# Reading a minibinder's interface with a short chain dehydrogenase

A lone histidine sits among the largely hydrophobic side chains of this site on a short chain dehydrogenase from Sphingomonadaceae. Its partner is a helical minibinder of 78 residues.

Target: MTTKYLIAFTNPVSVEQEQAYNDWYNGTHLPEVTALPGFRSAKRFKASASQLAGDPQFQYVALYELDDVETAVAALGKSAPDLTQTDTTAPEMQLIVVEEVFEHVPA

Starting binder: SENEETLEEFKELAEEAAEEDEDVADAVEEMIEIIEENDNYAIILPQLIEILRENGYTDNPAMEKFYEKVAKEARKLF

Co-folded model of the target and the binder:
């Protein structure tokens, strides 16, 4: 079985709330989500100051490694009332589930 | 369950918006179909947010209230 990932693109609601958004995301949200069935681990990225073109729509990316997509999506949807709330994340979001189709390792 | 009660509230707000403004009726019908076909928040909430943003939720009090409720739930997951 190839490894699958959930990728979530989000923003803080404002510059003033960005620290609170990261504190919540890093300290609360990632631990809570990765404890759910079907999730293995996660890491987060911030858009680099050096971009290839234009300004990105999203400044932050969460990359969740999944053990099983159906299990993870079901658990996430079921857990909605139990997850810690935030008012620091902007409502715009982009989500995609992907799987590795090829890996090239330079010699 | 609390998810089922919230989903019923979503449908009520969507129906109220369509009664107040026929210009959003097609969008409301689509959103109700999304809610009725699946109760998984991780699947439905991103779709609802996109439809709400595309159809001008500001200037329609019922649509604005619906968007605020949907966004509040989505921020718990993502």
């Amino acid at each position: 079985m190839t490894t699958k990932y959930l990728i979530a693109f989000t923003n803080p609601v404002s510059v003033e709330q960005e620290q609170a958004y990261n504190d919540w995301y890093n300290g609360t949200h990632l631990p809570e989500v990765t404890a759910l069935p079907g999730f293995r681990s996660a890491k987060r990225f911030k858009a680099s100051a050096s971009q290839l073109a234009g300004d990105p729509q999203f400044q932050y990316v969460a990359l969740y490694e999944l053990d099983d997509v159906e299990t993870a999506v079901a658990a996430l949807g079921k857990s909605a009332p139990d997850l810690t709330q935030t008012d620091t994340t902007a409502p715009e979001m982009q989500l995609i589930v992907v799987e590795e189709v090829f890996e090239h390792v330079p010699a | 369950s609390e998810n089922e009660e919230t989903l019923e509230e979503f449908k009520e707000l969507a129906e109220e918006a369509a009664e107040e403004d026929e210009d959003v009726a097609d969008a409301v019908e689509e959103m109700i179909e999304i809610i009725e076909e699946n109760d998984n928040y991780a699947i439905i909430l991103p779709q609802l947010i996109e439809i709400l943003r595309e159809n001008g939720y500001t200037d329609n009090p019922a649509m604005e209230k619906f968007y605020e409720k949907v966004a509040k739930e989505a921020r718990k997951l993502f």

All structures and binding outcomes here come from computation, and none is measured. Each candidate makes its swaps in the current lead, which at first is the starting binder.

## Tyr67 to Trp and Lys72 to Arg

When these swaps are modeled, the complex is about as stable as before, so the current lead stands. In binder helix 4, Trp67 keeps the tyrosine's contact with target Pro91 and adds Glu92. Arg72 gives up a marginal contact with target Gln85.

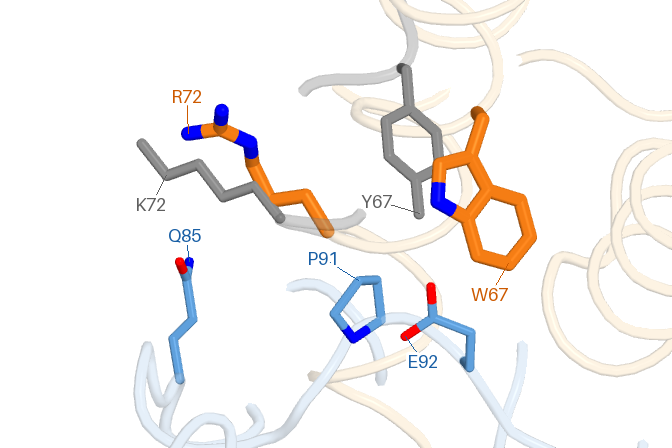
Tyr67 to Trp and Lys72 to Arg near target Gln85, Pro91 and Glu92, with old side chains gray, new ones orange and target residues blue. Each close-up shows one of several predicted models, with close polar atoms joined by dashes; the text goes by what most predictions agree on, which may be fewer bonds.

## Met31 to Gln and Ile35 to Leu

This pair is likely very detrimental to binding. Neither original residue, in helix 2, steadily touches the target, yet the candidate has no reliable docked structure. Disturbed packing within the binder is one possible reason.

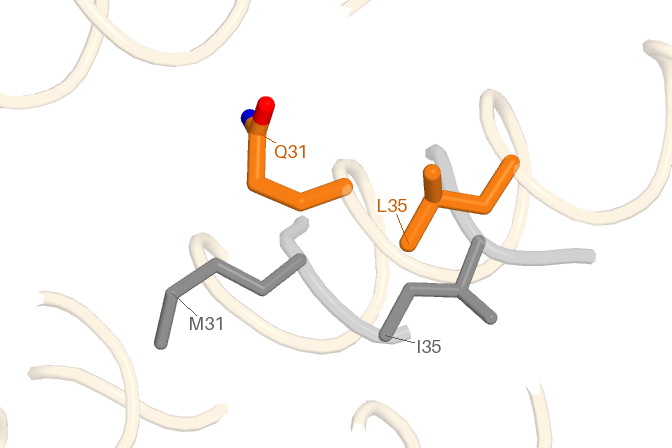
Met31 to Gln and Ile35 to Leu, with no target residue close enough to draw.

## Pro46 to Phe

With this swap, the binder is predicted to grip much more tightly, and it becomes the current lead. Pro46, in helix 3, touches only target Leu95, whereas Phe46 also reaches Ile96. The ring probably covers more of this hydrophobic strand, and removing proline may steady the helix.

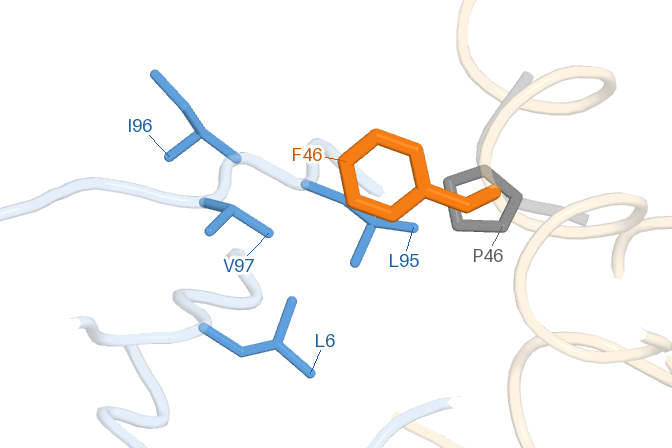
Pro46 to Phe near target Leu6, Leu95, Ile96 and Val97, with the old binder laid onto the new pose.

## Ala42 to Phe

Modeling this swap greatly destabilizes the complex. Ala42, in helix 3, rests against target Val73 and Leu76. The ring adds Leu95, but binder Phe46 loses Ile96 and binder Phe78 loses Leu6, which suggests crowding.

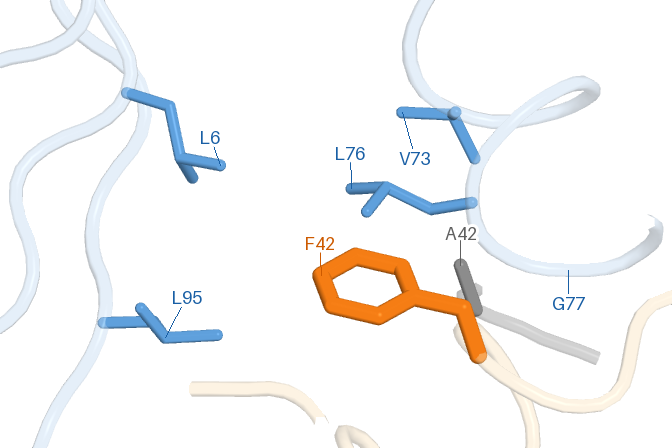
Ala42 to Phe near target Val73, Leu76 and Leu95.

## Thr6 to Ile and Ala42 to Phe

Together these are likely to harm binding severely. Binder position 6, in helix 1, has no lasting target contact either way. Phe42 trades target Val73 for Leu95, and it is the main suspect given its result alone.

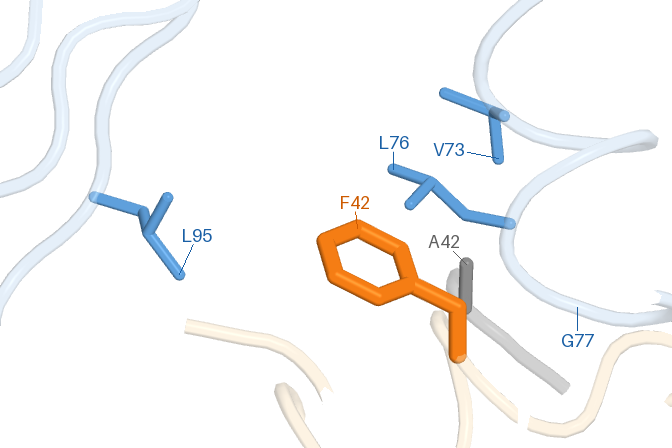
Ala42 to Phe near target Val73, Leu76, Gly77 and Leu95.

## Ile43 to Leu and Ile49 to Leu

After these helix 3 swaps, the expected grip is far looser. Leu43 only grazes target Val73, where isoleucine packed, while Leu49 presses closer to target Met93. Binder Tyr67 loses target Pro91, so a change in branching may shift neighboring contacts.

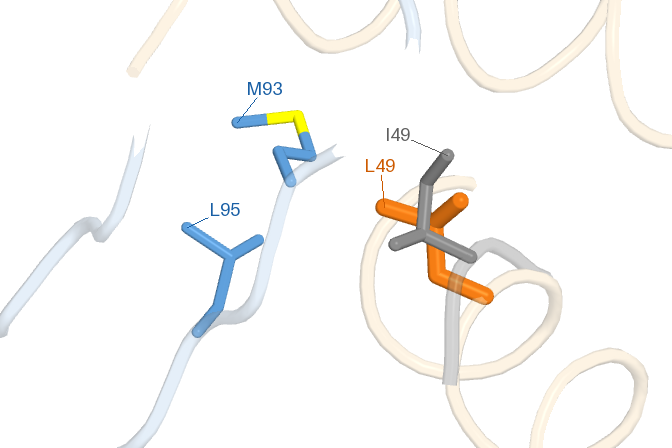
Ile49 to Leu near target Met93 and Leu95.

## Arg75 to Ala and Phe78 to Tyr

The modeled complex is destabilized by this pair. Ala75, in helix 4, still touches target Thr89 but lacks arginine's hydrogen bond to its backbone. At the binder's C-terminus, Tyr78 keeps phenylalanine's contacts, including target Leu6 and Leu95. Either swap could be responsible.

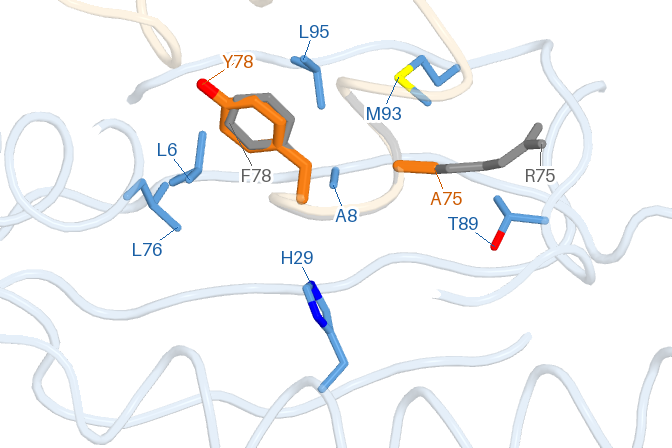
Arg75 to Ala and Phe78 to Tyr near target Leu6, Thr89 and Leu95.

## Leu77 to Gly

This swap is likely very damaging to binding. Leu77, at the end of helix 4, nestles against target Leu76, Ala80 and Leu83, and with glycine no dependable complex emerges. Glycine probably both empties that hydrophobic patch and loosens the helix.

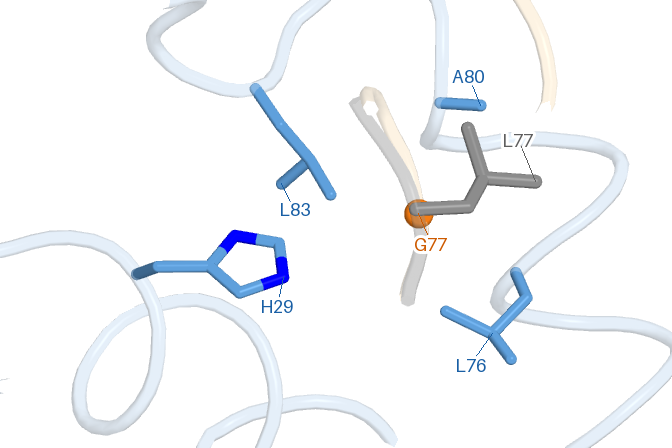
Leu77 to Gly near target His29, Leu76, Ala80 and Leu83.

## Ile43 to Arg

The predicted grip is about the same after this swap, which is not kept. Packing against target Val73 gives way to a salt bridge with target Glu70, and the two may roughly balance.

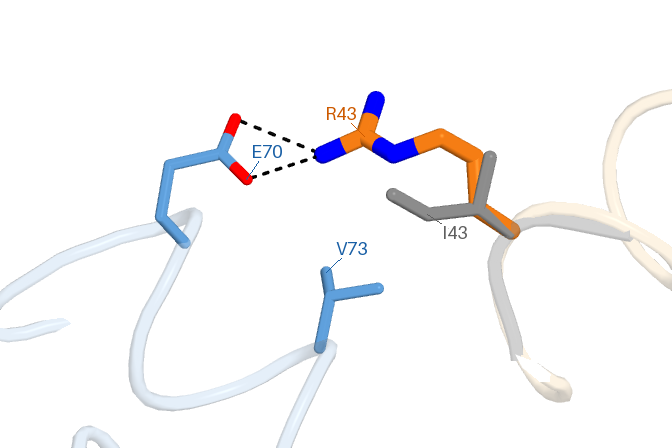
Ile43 to Arg near target Glu70 and Val73.

## Tyr67 to Phe and Phe78 to Asp

In the model, this pair strongly destabilizes the complex, leaving its structure uncertain. Phe67 lacks the hydroxyl that could serve tyrosine's hydrogen bonds to the target backbone at Pro91 and Glu92. Asp78 puts a charge where a ring met leucines. Both are plausible costs.

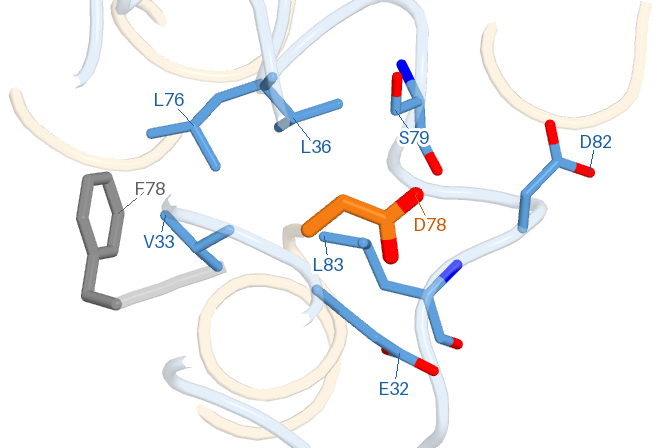
Phe78 to Asp near target Glu32, Val33, Leu76 and Asp82, with the candidate laid onto the earlier design's pose.

## Arg53 to Ala and Phe78 to Trp

These swaps are likely highly unfavorable for binding, and no convincing placement is found. Alanine cannot make the hydrogen bond from Arg53, in helix 3, to target Gln94. Tryptophan may be too bulky for the space at position 78, but the effects cannot be separated.

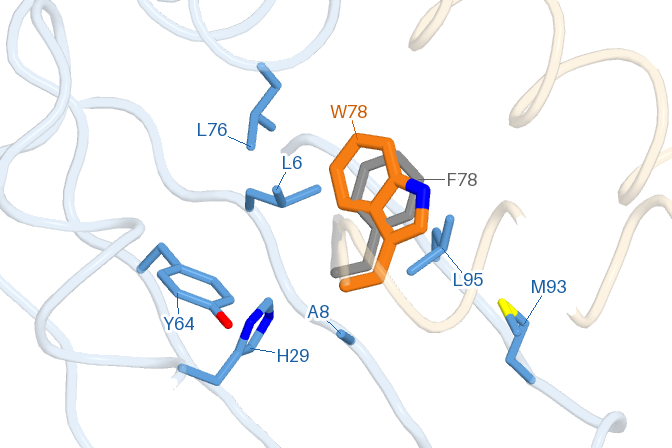
Phe78 to Trp near target Leu6, Tyr64, Leu76 and Leu95.

## Glu50 to Leu

The binder is expected to hold about as tightly with this helix 3 swap, so the current lead stays. Glutamate's hydrogen bond to the backbone of target Leu95 becomes a glancing contact. Binder Arg53 may compensate by reaching target Phe58 and the Met93 backbone.

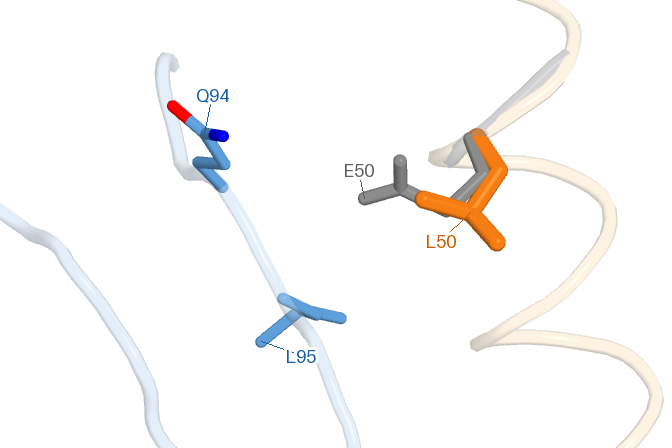
Glu50 to Leu near target Gln94 and Leu95.

## Glu29 to Arg and Ile43 to Leu

When this pair is modeled, the complex is stabilized, and both swaps enter the current lead. Position 29, in helix 2, makes no steady target contact before or after, and Leu43 again only brushes target Val73. The backbone of binder Leu77 gains a hydrogen bond to target His29, but contacts at the swapped positions do not explain the improvement.

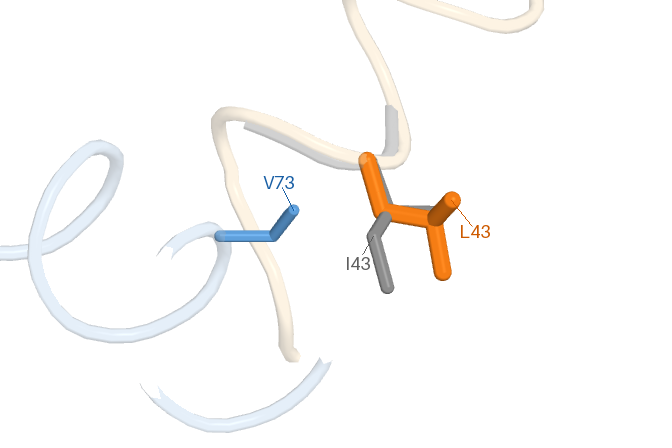
Ile43 to Leu beside target Val73.

## Gln47 to Arg and Leu48 to Thr

This pair is likely detrimental to binding. Neither helix 3 position holds on to the target before or after, so contacts offer no explanation. Threonine may suit the helix less well than leucine.

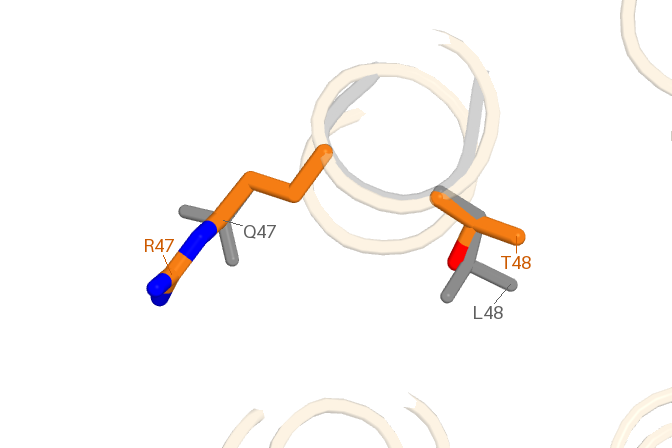
Gln47 to Arg and Leu48 to Thr, with no target residue close enough to draw.

## Asp26 to Glu and Tyr67 to Lys

With these swaps, the predicted hold is much weaker. Position 26, in helix 2, remains without a steady target contact. Lys67 loses both the packing and the backbone hydrogen bond at target Pro91, probably because a flexible, charged chain replaces a flat ring poorly.

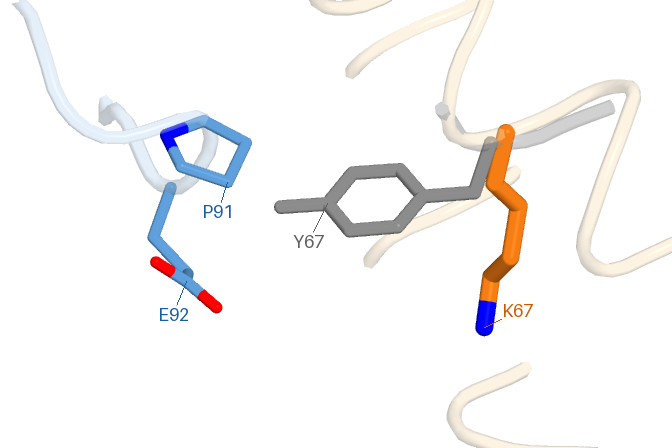
Tyr67 to Lys near target Pro91 and Glu92.

## Ala42 to Phe and Met63 to Ala

The computed complex is greatly destabilized by this pair. Position 63, in helix 4, has no regular target partner either way. Phe42 again reaches target Leu95, while binder Phe46 loses Ile96 and binder Leu77 loses Leu76.

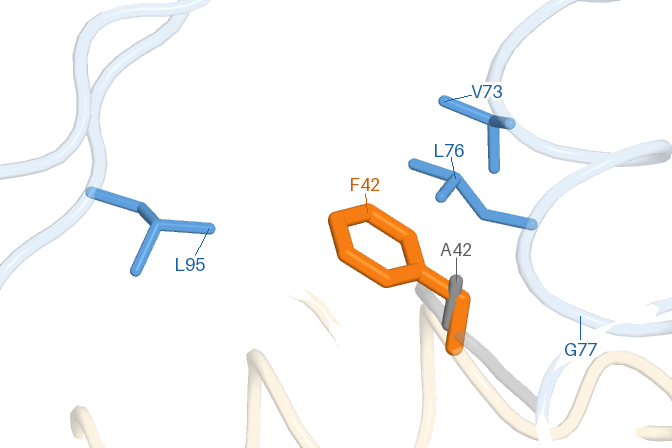
Ala42 to Phe near target Val73, Leu76 and Leu95.

## Ala42 to Phe

Alone in the current lead, this swap is likely very harmful to binding. The ring exchanges target Val73 for Leu95, and binder helix 1 loses contacts at target Gly77 and Pro81. The lost contacts vary among the Phe42 candidates, but all fit a side chain too large for its space.

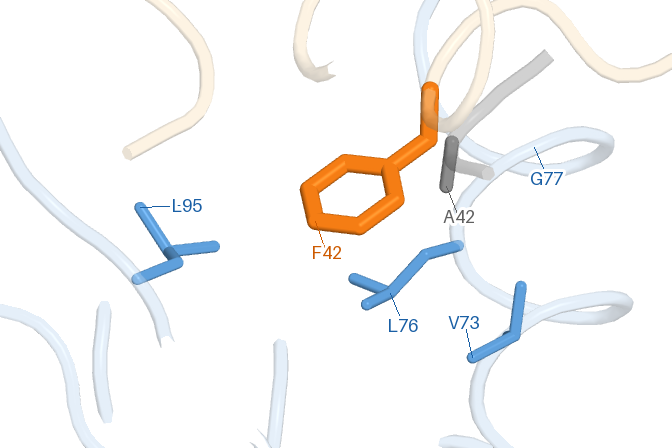
Ala42 to Phe near target Val73, Leu76, Gly77 and Leu95.

## Phe78 to Tyr

With this swap alone, the binder is predicted to grip more loosely. Tyr78 keeps the packing against target Leu6, Leu76 and Leu95, and its backbone still hydrogen-bonds to target Tyr25 and Tyr64. The added hydroxyl is probably unwelcome among these leucines.

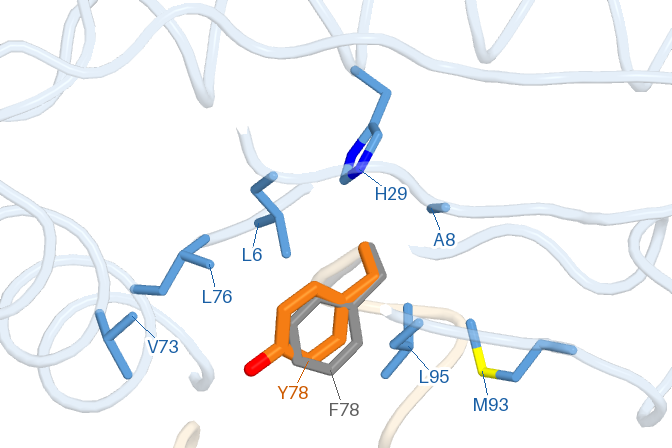
Phe78 to Tyr near target Leu6, Leu76 and Leu95.

## The final design

The best design carries Pro46 to Phe, Glu29 to Arg and Ile43 to Leu. It is predicted to bind far better than the starting binder, with a confidently modeled interface.

Final binder: SENEETLEEFKELAEEAAEEDEDVADAVREMIEIIEENDNYALILFQLIEILRENGYTDNPAMEKFYEKVAKEARKLF

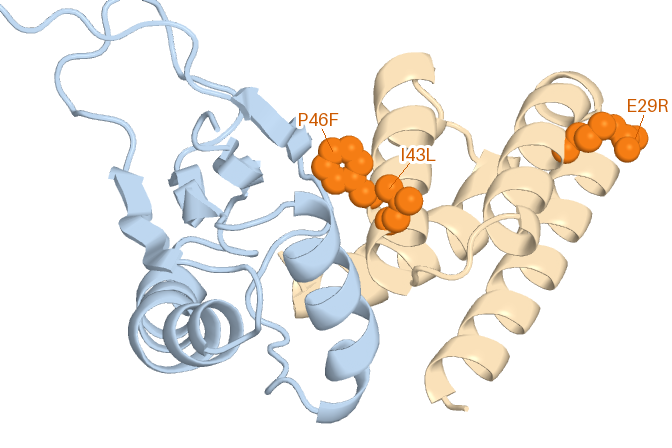
The whole final complex, with the target pale blue, the binder pale orange and the side chains that differ from the start as orange spheres.

## What this target wants

The predictions favor a closely fitted hydrophobic interface. Binder Phe46 covers target Leu6 and the strand from Leu95 to Val97, and Leu77 fills the patch formed by target Leu76, Ala80 and Leu83. Phe78 sits among target leucines, while the backbone at positions 77 and 78 hydrogen-bonds to target His29, Tyr25 and Tyr64.

Binder position 42 appears to need a small side chain. Position 67 seems to prefer a ring that can hydrogen-bond, tyrosine or tryptophan, beside target Pro91. Position 43 tolerates arginine, and position 50 tolerates leucine.

The predictions argue against phenylalanine at 42, glycine at 77 and tyrosine at 78. Aspartate or tryptophan at 78, lysine at 67 and leucine at 49 are also suspect, though each appears only with another swap. Hydrophobic residues away from the interface deserve care too, since they may support the helices that position these contacts.